# Nanobody variants against a Chryseobacterium response regulator

The target is a Chryseobacterium response regulator with a CheY-like receiver domain and an HTH DNA-binding domain; the sequence here may cover only one domain. The binding site spans two helices, the strand between them and nearby loops, mixing hydrophobic and acidic side chains.

Target sequence: MNKEYLNVILAEYDEGNLVFFKSILKDLKIPVKVQSFQNGEDLMGYLNNKEALIPEVLFIDYNLPGKSSIEYLEEIKIDFRFSNMIIVVYSDELSEAEVEEAFVKGANIYMKKPGSYNDLKKVISEIIAINWQYHTSGLNRENFIMKV

Starting nanobody (VHH): QVQLVESGGGLVQAGGSLRLSCAASGSTDNIIMMGWYRQAPGKQRELVAAIYIAGSTEYADSVKGRFTISRGNAKNTVYLQMNSLSVEDTAVYYCAARLLLRTEYLVIPLGEDYWGQGTQVTVSS

Predicted complex (target, then binder):
Amino acid sequence: MNKEYLNVILAEYDEGNLVFFKSILKDLKIPVKVQSFQNGEDLMGYLNNKEALIPEVLFIDYNLPGKSSIEYLEEIKIDFRFSNMIIVVYSDELSEAEVEEAFVKGANIYMKKPGSYNDLKKVISEIIAINWQYHTSGLNRENFIMKV
Amino acid sequence: QVQLVESGGGLVQAGGSLRLSCAASGSTDNIIMMGWYRQAPGKQRELVAAIYIAGSTEYADSVKGRFTISRGNAKNTVYLQMNSLSVEDTAVYYCAARLLLRTEYLVIPLGEDYWGQGTQVTVSS
């Protein structure tokens, strides 16, 4: 099956970070459509809409205003529509315990946010390339988790 | 490489208790989770209980309230306390460890990479 693009949701409060993320995603060789939300309530309002386009990838800032992002992940985890969505939680820095809780609550990848635009572009490109391969190759989520 | 050694299995009457232990050795720095799986004859291996390095736990519904997973003083040892055992708990119990892939910017949990040899638990009625 030929896939035309990945659908990506970005949950990010900071307008500057939104500009950087969107610029990076627009410049990738893999075609991406991006929707963004600046708070968890608007994110969940969209996802709870029965007509919402279900994204392949959700990038969510750990420090999103409102409820903790972990609480939103719990809501997402129990909804079968999102069982194939890859959830990337990101932050400047999280404790080991916070990262583990995110994984228990449904995150698939933790990204420590790079301090430079070039490093951020590299990391986002890697995440998107992995997700493109996952969604275009017929792999399921259980086989996608890399075995080293 | 990681090696996992189980102990504590055996024969017990229904209603009784057993405590399993598992010690990990070798390259253990990237273990995020240790846990117990079990396999009865003719059945698929199933998760019983897991504990993450920071203390979060998971349990199969069939063992909640009866089994408790805990970590020893050394981070590389876990215990499974099994109370109120029934014949349905008869199985080979395997210790397992899950590792993380870490790069400069990414942390990704991998599947279960390492397994012990298994220890038999037999519950007689």

All structures and binding effects are computed, not measured, and may be mistaken. Residues are numbered sequentially along each chain, without an antibody scheme. Each mutant is made from the best design so far, called the parent, and compared with it.

## CDR2 and CDR3 around target E100 and F103

The first mutation is A54T in CDR2, where alanine rests against target A97 and hydrogen-bonds through its backbone to target E100. The mutant is a poorer predicted binder, so A54 stays. The complex cannot be modelled with confidence, which leaves crowding by the branched threonine as only a guess.

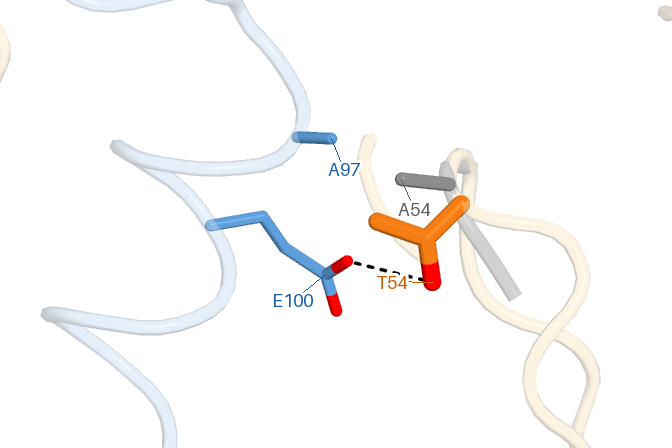
A54T beside target A97 and E100, with the old side chain gray, the new one orange and target residues blue. Only one of the repeated predictions is pictured each time, with dashes for its possible hydrogen bonds; the text counts only contacts that most of the models share.

P109L replaces a CDR3 proline that lies against target F103. This gives a better predicted binder, which becomes the parent. Leucine keeps F103, touches target N108 and forms a backbone-to-backbone hydrogen bond with it. Binder L100 also reaches F103, while A54 leaves target A97. Proline lacks an amide hydrogen, so freeing the backbone to pair may account for the gain.

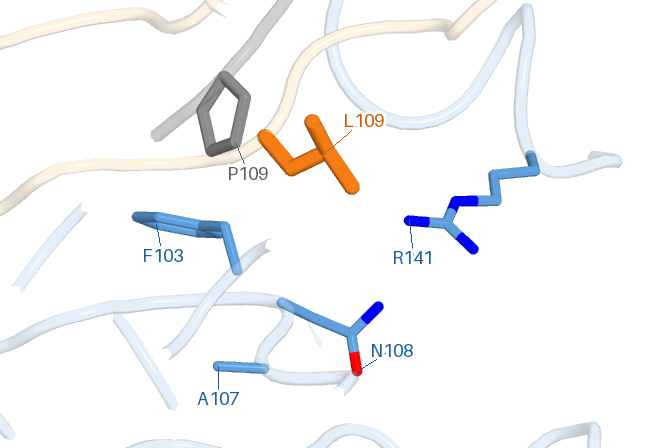
P109L with target F103, A107, N108 and R141.

V107I enlarges a CDR3 valine that touches target F103 and Y110 and pairs with the Y110 backbone. Predicted binding is about the same, and valine stays. Isoleucine makes the same contacts, so its extra carbon apparently fits without adding anything useful.

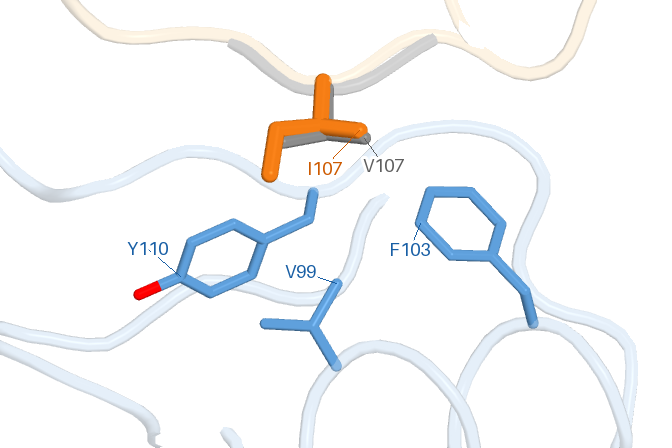
V107I with target V99, F103 and Y110.

In CDR2, I53N changes a residue whose only contact is a backbone hydrogen bond to target E100. The result is a better predicted binder and the new parent. Asparagine keeps that bond and adds nothing, so the contacts do not explain the improvement.

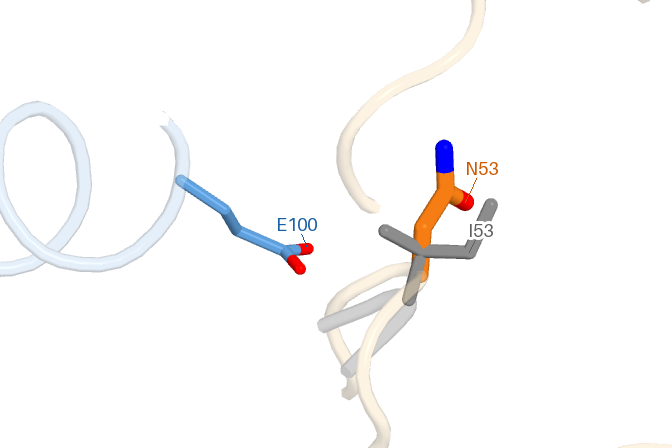
I53N beside target E100.

Next door, Y52F removes the hydroxyl from a tyrosine that sits against target E100 and V104. The mutant is a comparable predicted binder, and Y52 is kept. Phenylalanine holds V104 but loses E100, which suggests that this particular contact matters little.

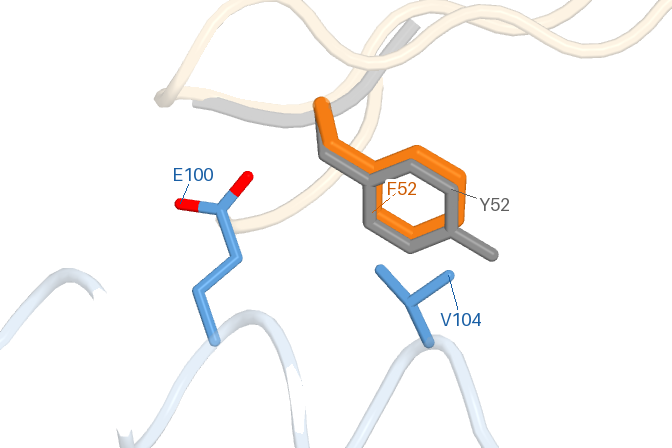
Y52F with target E100 and V104.

## CDR3 along the target strand

Y105K replaces a tyrosine that pairs with the backbone of target K112, lies against target P114, D119 and V123, and hydrogen-bonds to D119. This mutant is a far poorer predicted binder and is dropped. Lysine finds no lasting contact, and the nanobody shifts: its E104 comes near the like-charged target E126, and its L109 trades packing against target N108 for M146. The ring probably anchors the loop in a way a flexible, positive side chain cannot, even with an aspartate nearby.

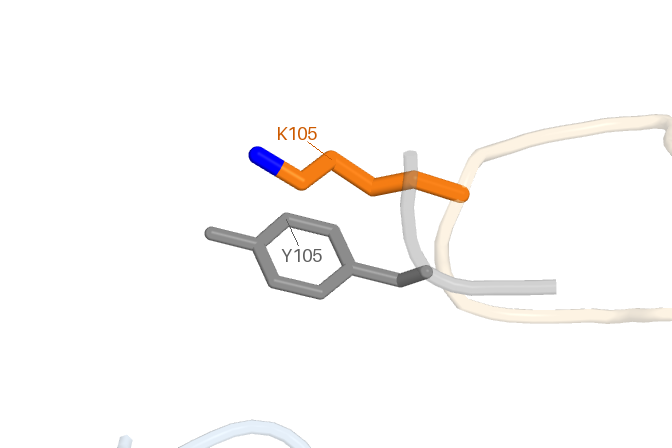
Y105K with the old binder laid onto the new pose and no target residue close enough to draw.

L110W puts a large ring in place of a CDR3 leucine that has no stable target contact in the parent. It makes a poorer predicted binder, so leucine remains. Tryptophan reaches target I86, I130, Y134 and F144, and these new contacts do not explain the loss. Accommodating so much bulk may cost more than the packing returns.

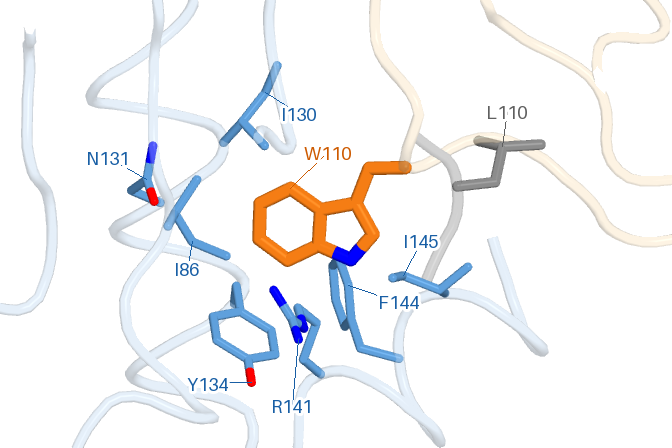
L110W with target I86, I130, N131, Y134, R141, F144 and I145.

## The edges of the site

E58D shortens a CDR2 glutamate that forms a salt bridge with target K77. Predicted binding hardly changes, and the parent stands. Aspartate loses the bridge, while binder I108 picks up target M146. The bridge may be worth little, as is common for charge pairs exposed to water.

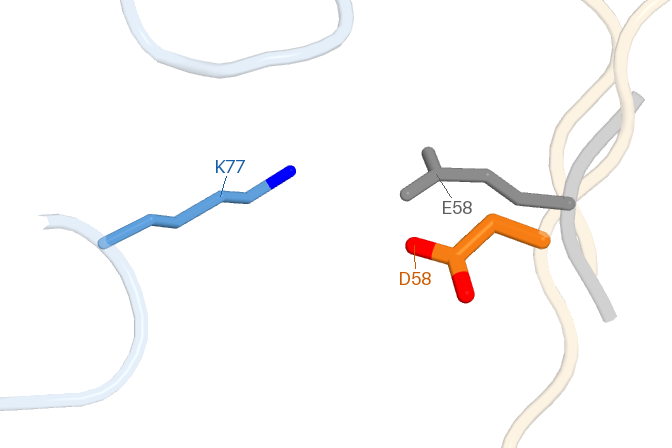
E58D beside target K77.

T103V swaps a hydroxyl for a methyl on a CDR3 residue that touches target V148. The mutant is neither a better nor a poorer predicted binder and is not kept. Valine only grazes V148, binder L101 and I108 gain target M146, and binder Y52 loses target E100. These small shifts may cancel out.

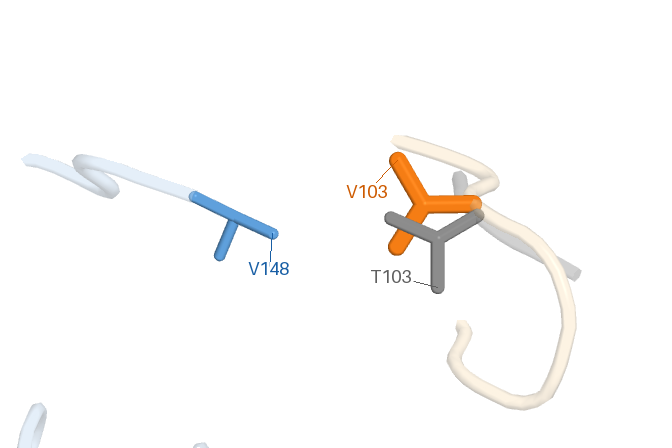
T103V beside target V148.

G111P alters a CDR3 glycine with no persistent hold on the target. A better predicted binder results, and it takes over as parent. Proline settles against target Y134 and L139, the backbone of binder L109 hydrogen-bonds to Y134, and binder I108 gains target M146. Added packing, a stiffer loop or both could be responsible.

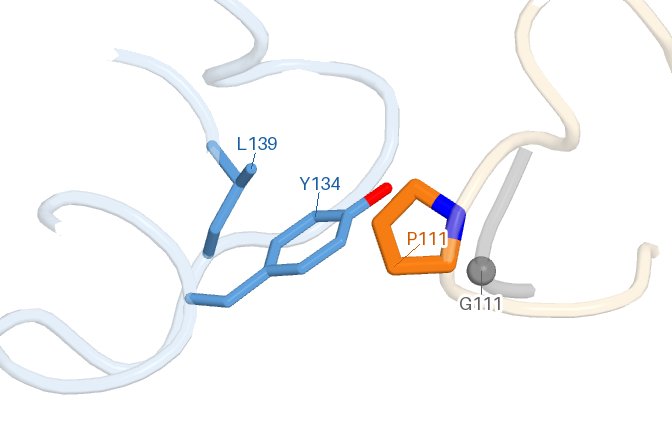
G111P with target Y134 and L139.

## Nonpolar contacts of CDR1 and CDR3

I32F places a ring in CDR1, where isoleucine touches target E100 and F103. Mutant and parent are similar predicted binders, so the parent is retained. Phenylalanine keeps both contacts and adds target V104, but binder I108, L109 and E112 lose their packing against target M146, N108 and N140, respectively. Those losses may offset the local gain.

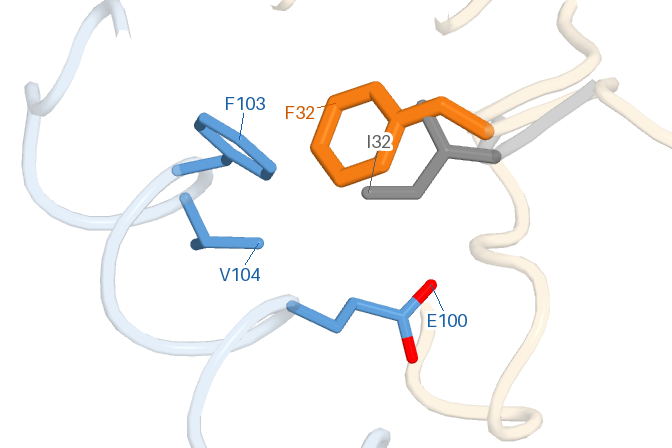
I32F with target E100, F103 and V104.

P111M replaces the proline that lies against target Y134 and L139. Predicted binding holds level, and proline stays. Methionine keeps Y134 and exchanges L139 for target R141. Binder L101 and L110 lose target F144, and L109 loses its bond to Y134. Since a flexible residue does about as well, the advantage over glycine probably does not require proline's rigid ring.

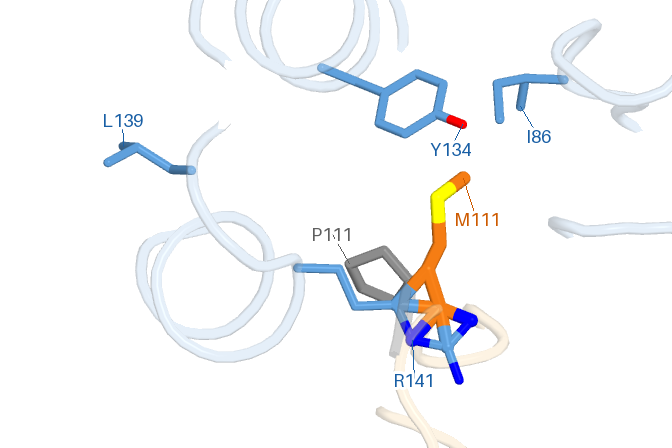
P111M with target I86, Y134, L139 and R141.

V107T introduces a hydroxyl where valine meets target F103 and Y110 and bonds to the Y110 backbone. The mutant is an equivalent predicted binder and is set aside. Threonine preserves those contacts, though binder I108 loses target M146. Valine, isoleucine and threonine are all beta-branched and suit an extended backbone, so shape may matter more here than polarity.

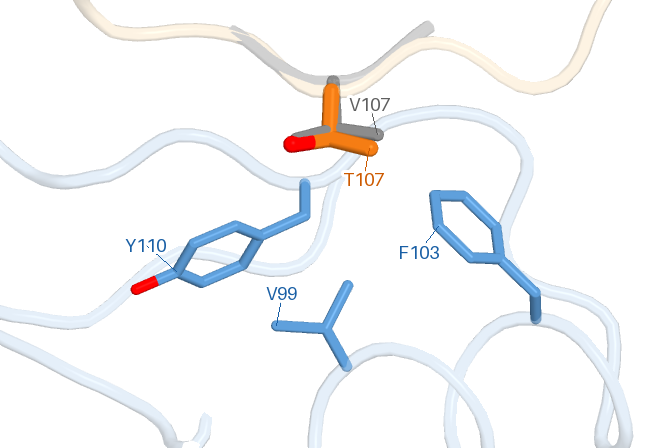
V107T with target V99, F103 and Y110.

L101Y changes a CDR3 leucine that rests on target F144 and M146. It leaves predicted binding much as it was, and leucine is kept. Tyrosine touches only F144, and binder L109 loses its hydrogen bond to target Y134. Neither lost contact seems essential.

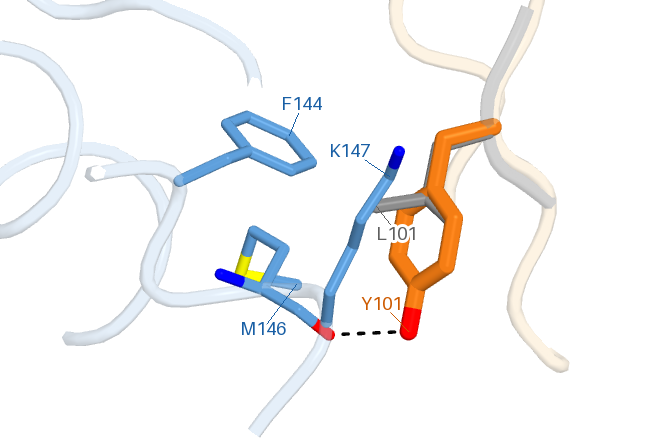
L101Y with target F144, M146 and K147.

## The target helix from E96 to F103

I32F+N53F+L109P changes all three CDRs. In the parent, I32 touches target E100 and F103, and N53 only brushes E100. L109 lies against target F103 and N108, with backbone hydrogen bonds to N108 and Y134. The combination is a better predicted binder and becomes the parent.

F53 now spreads across target E96, V99, E100 and F103 and bonds to E100 through its backbone. Binder A54 gains packing against E96 and E100, and the G55 backbone also bonds to E100. F32 and P109 touch only F103, while binder L100, L110 and P111 lose target F103, F144 and Y134, respectively. A closer fit of CDR2 to the helix plausibly outweighs these losses. No single mutation can take the credit, since N53F is never tested alone and the three may depend on one another.

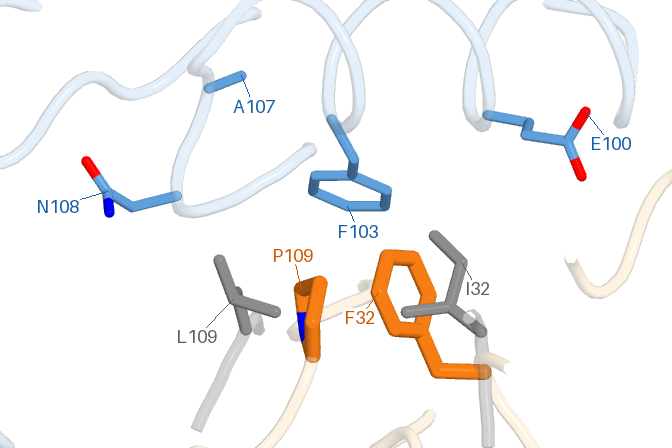
L109P and I32F with target E100, F103, A107 and N108.

A54Y enlarges the alanine that now touches target E96 and E100 and bonds to E100 through its backbone. The mutant is a poorer predicted binder, and alanine stays. Tyrosine keeps those contacts and adds target A97, while binder F32, L100 and V107 gain target E100, F103 and V99, respectively. However, F53 loses its packing against E96, V99 and E100. Taken with A54T, this suggests that CDR2 needs a small residue here to sit closely on the helix.

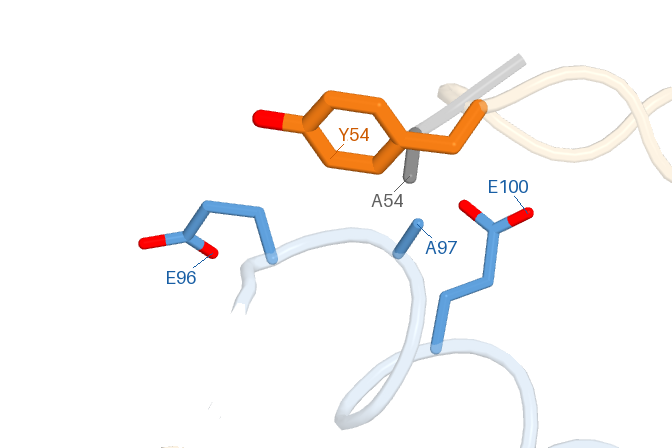
A54Y with target E96, A97 and E100.

## The whole interface

The best design overall is the start with I32F+I53F+G111P, position 109 having returned to proline. It is a far better predicted binder than the start, and its interface is modelled with confidence.

Final sequence: QVQLVESGGGLVQAGGSLRLSCAASGSTDNIFMMGWYRQAPGKQRELVAAIYFAGSTEYADSVKGRFTISRGNAKNTVYLQMNSLSVEDTAVYYCAARLLLRTEYLVIPLPEDYWGQGTQVTVSS

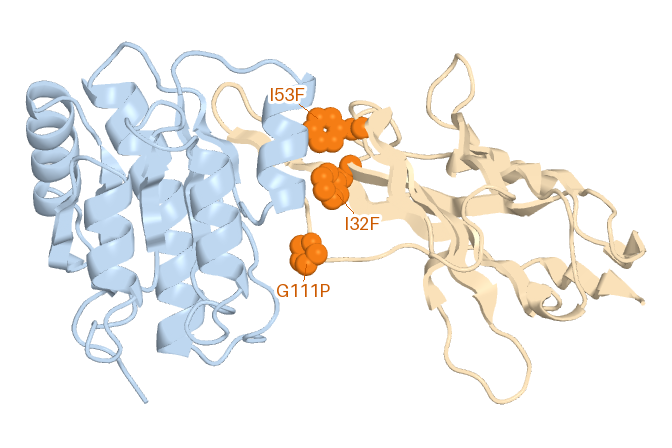
The final complex, with the target pale blue, the binder pale orange and side chains that differ from the start as orange spheres.

The predictions favor a CDR3 that runs along the target strand, with binder Y105 and V107 pairing with the backbones of target K112 and Y110. Tyrosine is strongly preferred to lysine at 105, while 107 accepts each beta-branched residue. Binder L106 and I108 cover hydrophobic surface and R102 forms a salt bridge with target E96, though none of these is varied. Proline or methionine is favored over glycine at 111, and the choice between leucine and proline at 109 may depend on the other loops.

On the helix, the predictions favor a CDR2 backbone that hydrogen-bonds to target E100, with a small residue at 54 and, in the best combination, phenylalanines at 32 and 53 against target F103. They argue against enlarging A54, putting lysine at 105 or placing tryptophan at 110, even where the larger side chain touches more of the target.